Q: The target is a DUF4440 domain-containing protein from a Candidatus Aminicenantes bacterium, and the binder is a 77-residue minibinder.

Target: MFRLGPFFLPLSLYLLTSTAHDLERAFLQNNASILARLFNPGAAIQVFLPEPISFSDILTAKQAQVFFERLLAAYPTLEFFIDTTFPFVPSRERWLIRARWSFTDKRQLRQHVVRIHFLVRLVNPNQRGKAGWKIIEMRAEKI

Starting binder: NENDEKFYEQIERIFEQFFKEINEAKKRGGDKEEFRKIFKEFAERLKELLKKNPGVDPEFKPEVKESVKYLYRKYVR

Predicted starting complex, target first:
Amino acid sequence: MFRLGPFFLPLSLYLLTSTAHDLERAFLQNNASILARLFNPGAAIQVFLPEPISFSDILTAKQAQVFFERLLAAYPTLEFFIDTTFPFVPSRERWLIRARWSFTDKRQLRQHVVRIHFLVRLVNPNQRGKAGWKIIEMRAEKI
Amino acid sequence: NENDEKFYEQIERIFEQFFKEINEAKKRGGDKEEFRKIFKEFAERLKELLKKNPGVDPEFKPEVKESVKYLYRKYVR
């Protein structure tokens, strides 16, 4: 029985809120294990990060976890906050989470600020215990 | 499972109403007092729903509470 059509997702906004909270926790705590929970093991993640990090590649979930473990150790977070407007009509399968991320480059002892976008996709939308927003792309730009 | 499904639908509707009201308040240039009022109603609706469903998944209630704390920090504090 369809509630609002074949693609209605009864927890998509709740889950998006949870994903946003996990993103903030991951960066503010410099904890790549929290971030890795937002990676889909069966899919690749596009990553583009400008100077000083200067990284562009497509990573598996495991590669991404290792990458961000090293990244957050070398570039620890000073501030991280999400400034995306949350939707109130939950019919979308993709959402763009925008955040401001400031961090220290420990090698150069300099501070940097970027605007980072997380493109997330709702995976397993009809499997209540398995549904979740997973990162498919992270793209940052200097500001 | 149908009772569980109705519970999760009610959770989602409460979140939908919260974001609708917050977005409208921001559009009007609403102050923190208005955000607190919207949040208070949201939190009360969630509290009553959880109270009516004591047999819900025990790990879900703590997760909802963490999401509520996050939203309080983001919009109210």

How does the binder sit?

A: Every structure and binding outcome here comes from computed models, not measurement. The binder's first helix runs along the target's P10 to Y14 stretch and its loop around F86 and F88. Its third helix lies against the target helix from Y14 to E24.

Q: The first step is E9W/F15I/K20Y. Binder E9 touches target P10, F15 meets target Y14 and T17, and K20 rests on target F88. Does predicted affinity rise or fall?

A: It falls sharply, and no reliable pose emerges. Losing a ring or adding bulk could be responsible, but the changes cannot be separated.

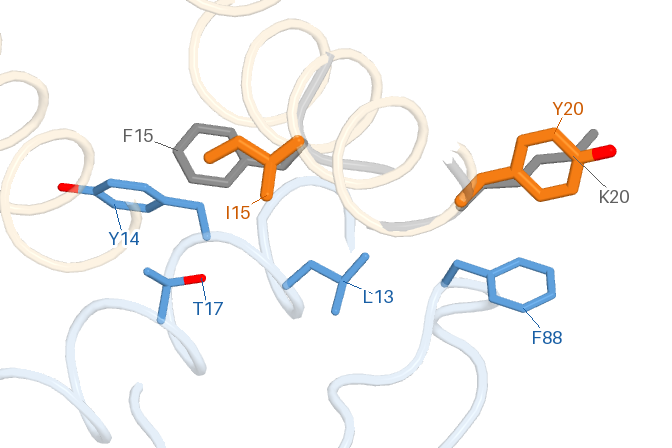
F15I and K20Y near target Y14, T17 and F88, with old side chains gray, new ones orange and target residues blue. The close-ups each come from a single predicted structure, whose polar contacts are dashed; only those that persist from model to model count as bonds in the text.

Q: Take E9G/E12N/E16V. Besides E9's contact, binder E12 lies along target P10 to L13, hydrogen bonding to S12 and the backbone of S12, L13 and Y14. Binder E16 touches target L13 and P90. Does modelled binding weaken or strengthen?

A: It weakens greatly, leaving no dependable placement. Asparagine may not sustain those hydrogen bonds, and glycine and valine both tend to destabilise helices.

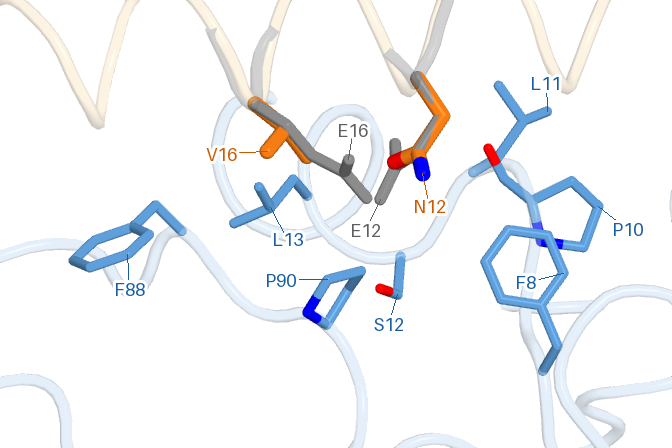
E12N and E16V beside target S12, L13 and P90.

Q: In I11T/E66K/Y70A, binder I11 contacts target L11, and E66 grazes target H21. Binder Y70 covers target T17, A20, H21 and E24, hydrogen bonding to E24. Is binding predicted to improve?

A: No, it is far worse, with no trustworthy pose. Removing the broad tyrosine ring is a plausible cause, though it is not tested alone.

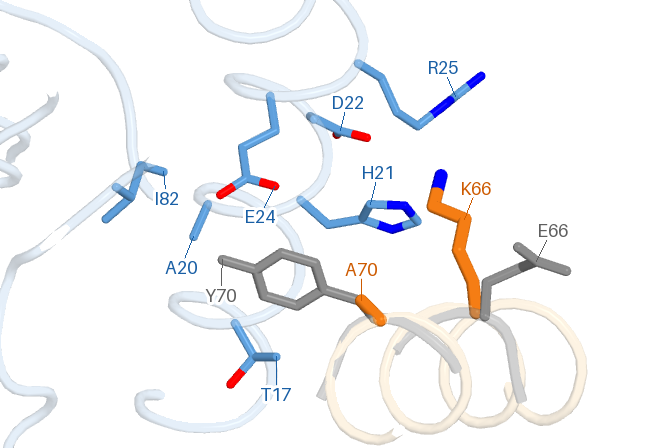
Y70A and E66K near target T17, A20, H21 and E24.

Q: E5Q/Y8V/I11G alters binder E5, which brushes target R3 and R128, Y8, which leans on target L11 and R128, and I11, also on L11. Is this a stronger predicted binder than the current lead?

A: No, much weaker, and its position is uncertain. Shrinking two side chains together probably leaves target L11 poorly covered.

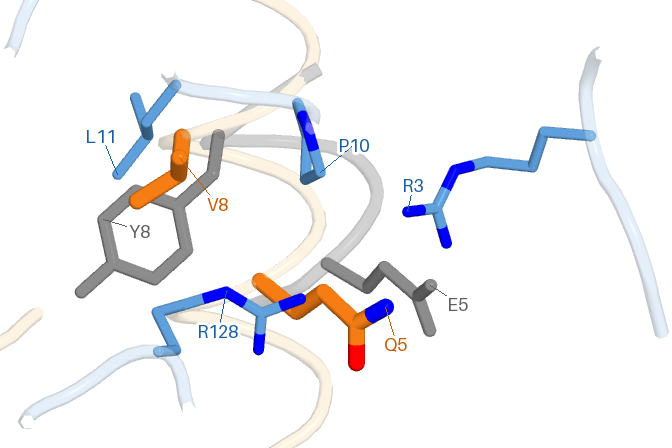
Y8V and E5Q near target R3, L11 and R128.

Q: E12N/V64P/S67V changes the hydrogen-bonding E12, along with binder V64, against target Y14, and S67, just reaching target Y14 and T17. Does the modelled association tighten or loosen?

A: It loosens drastically, without a credible pose. Proline may disrupt the third helix, compounding any cost of E12N.

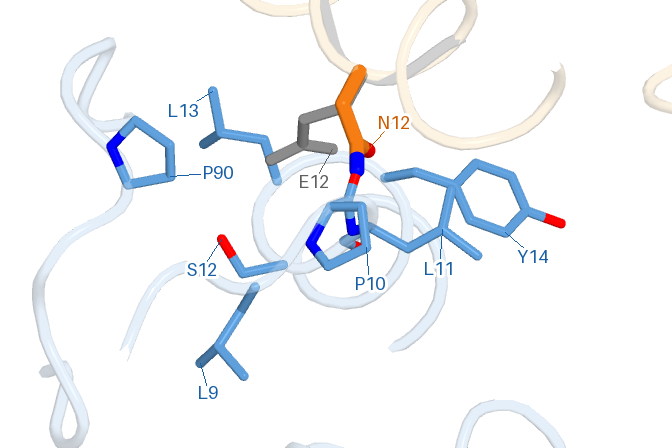
E12N beside target S12, L13 and Y14.

Q: With Y8F/I11V/L71F, binder Y8 and I11 start out on target L11, and binder L71 on target T17. How does predicted recognition change?

A: It worsens greatly, and the complex is unresolved. Even these conservative changes may spoil a close fit, though which one matters is unclear.

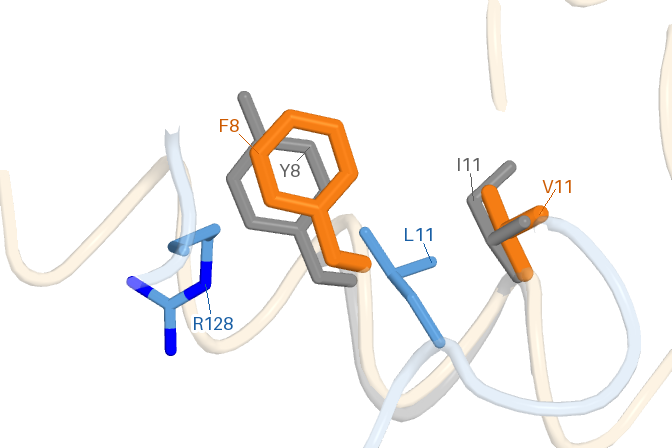
Y8F and I11V near target L11 and R128.

Q: E12M alone replaces the glutamate bonded to the target's S12 to Y14 backbone. Is affinity expected to rise or fall?

A: It falls steeply, with no convincing pose. Methionine has similar length but no carboxylate, suggesting that this site needs an acceptor for the backbone NH groups at the start of the target helix.

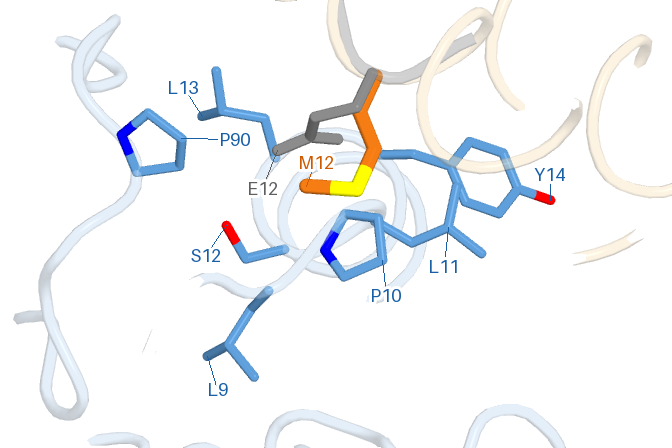
E12M beside target S12, L13 and Y14.

Q: E16A trims the binder glutamate touching target L13 and P90. Does it weaken or strengthen predicted binding?

A: It strengthens it, and this variant becomes the current lead. Binder A16 now sits against target F88. A small, helix-friendly methyl group probably suits this nonpolar patch better than a charge does.

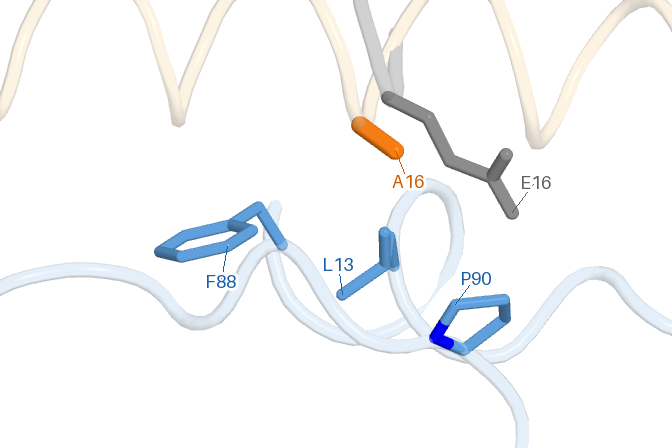
E16A among target L13, F88 and P90.

Q: F19M replaces the binder ring resting on target F86. Does modelled binding improve?

A: No, it gets much worse. The binder adopts a different pose, and M19 makes no consistent target contact. The pairing of aromatic rings may help fix the binder's orientation.

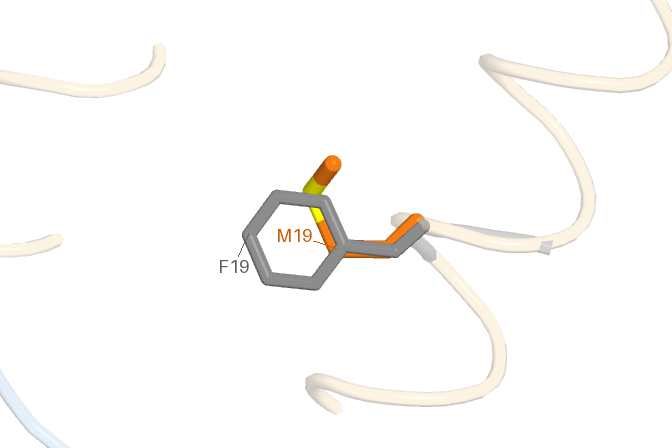
A close-up of the binder's F19M change.

Q: In N1L/Y8F/E12D, binder N1 has no lasting target contact, Y8 touches target L9, L11 and R128, and E12 holds the S12 to Y14 backbone. Is the variant predicted to bind more strongly?

A: No, more weakly. Binder L1 stays free, and F8 trades target L9 for P10. Binder D12 keeps the hydrogen bonds but packs less against target S12. That fits a need for a carboxylate, although the loss cannot be assigned to one change.

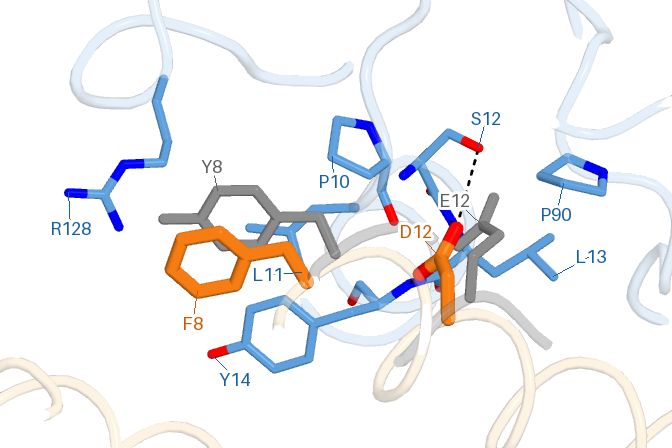
E12D and Y8F near target P10 to Y14 and R128.

Q: Consider E5I/E12N/S67V. Binder E5 now skims target P6 and F7, E12 makes its usual hydrogen bonds, and S67 meets target Y14. Does the computed association strengthen or weaken?

A: It weakens severely, and no firm pose appears. Every variant so far lacking an acid at binder position 12 shares this result, making E12N the likeliest cause.

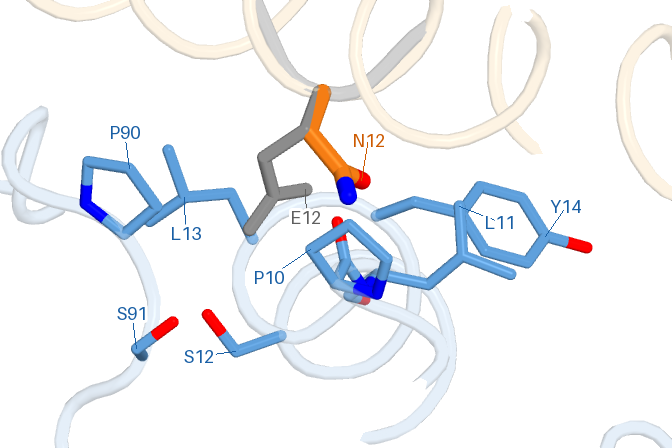
E12N alongside target S12, L13, Y14 and P90.

Q: N1V changes the binder's first residue, which has no persistent target contact. How does modelled recognition respond?

A: It is essentially unchanged, so the current lead stays. Valine makes no lasting contact either, which probably explains the indifference.

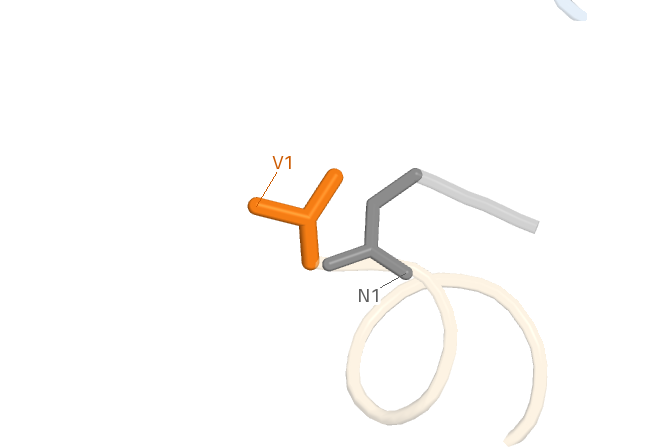
N1V, with no target residue close enough to be drawn.

Q: E5V/F15Y/F19L involves binder E5, at the fringe of target P6 and F7, F15, on target Y14 and T17, and F19, on target F86. Does it gain or lose predicted affinity?

A: It loses heavily, with no reliable placement. Removing the F19 ring echoes F19M, but the hydroxyl added at binder position 15 could also interfere.

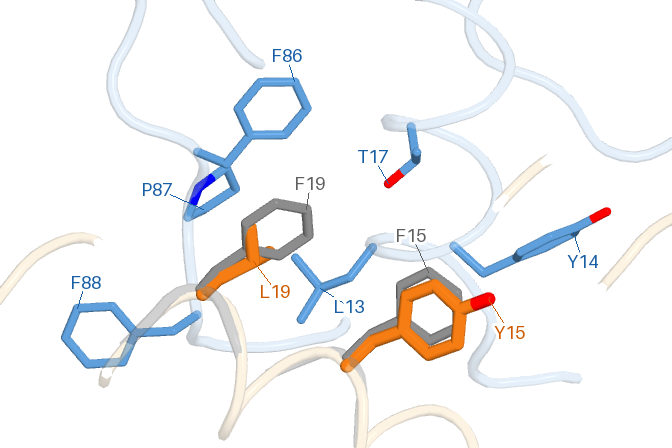
F15Y and F19L near target Y14, T17 and F86.

Q: In D4E/E5A/G30A, binder D4 and G30 have no regular target contact, while E5 skims target P6 and F7. Does computed binding weaken or strengthen?

A: It strengthens, and all three changes join E16A in the current lead. Binder A5 only grazes target P10, and E4 and A30 remain uninvolved, so contacts do not explain the gain. A steadier binder fold is one possibility.

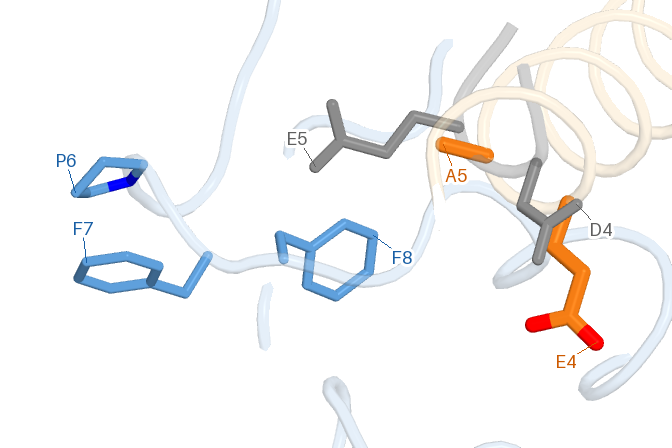
E5A and D4E near target P6, F7 and F8.

Q: Y8F on its own removes the hydroxyl from the binder ring touching target L9, P10, L11 and R128. Is binding expected to improve?

A: No, it is far worse. Binder F8 keeps the other contacts but loses target L9, and binder E9 comes away from target P10. The hydroxyl may help seat the ring along this loop, although it shows no specific hydrogen bond.

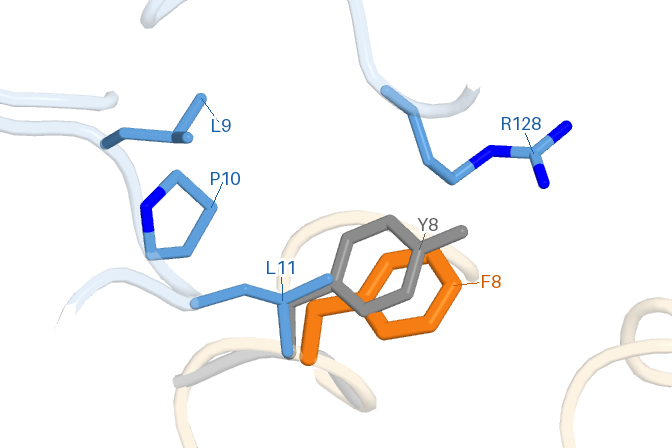
Y8F beside target L9, P10, L11 and R128.

Q: N23Q lengthens the binder side chain that touches target T85 and hydrogen bonds to the F86 backbone. Is this a stronger predicted binder than the current lead?

A: No, it is weaker. Binder Q23 keeps target T85 and reaches F88, but the hydrogen bond disappears. The extra methylene probably carries the amide out of position.

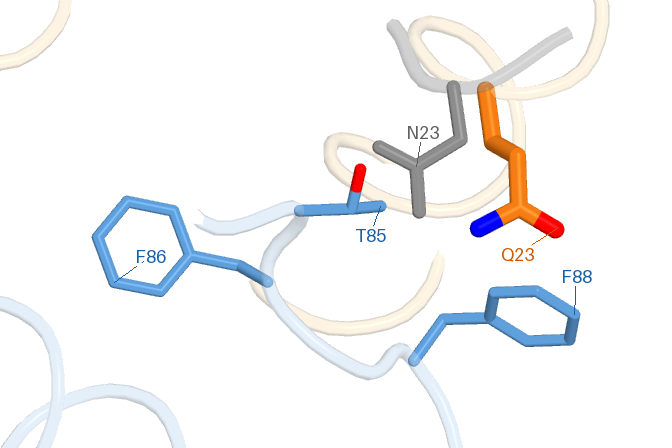
N23Q beside target T85, F86 and F88.

Q: Which design comes out best?

A: The one carrying D4E/E5A/E16A/G30A. It is predicted to bind far better than the start, with a confidently modelled interface.

Final binder: NENEAKFYEQIERIFAQFFKEINEAKKRGADKEEFRKIFKEFAERLKELLKKNPGVDPEFKPEVKESVKYLYRKYVR

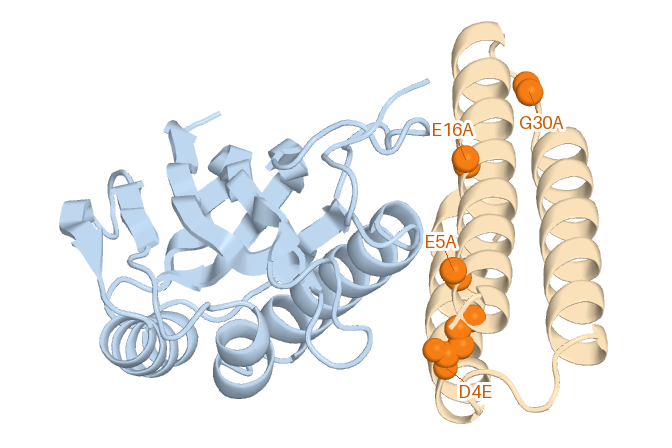
The final complex, with the target pale blue, the binder pale orange and side chains that differ from the start as orange spheres.

Q: What does this target want from a binder?

A: The predictions favor an acid at binder position 12, preferably glutamate, facing the backbone around target S12 and L13. They also favor binder Y8 along target L9 to L11, an aromatic F19 on target F86, a small A16 against target F88, and the short amide of N23 at the F86 backbone.

Binder I11 on target L11, F15 and V64 on target Y14, and Y70 and L71 around target T17 supply further packing. They are changed only in combinations, so their individual importance is less certain. In the final model, binder D57 and E63 also form salt bridges with target R128.

The predictions argue against neutralising binder position 12, removing the Y8 hydroxyl or the F19 ring, lengthening N23, and changing several well-packed side chains at once.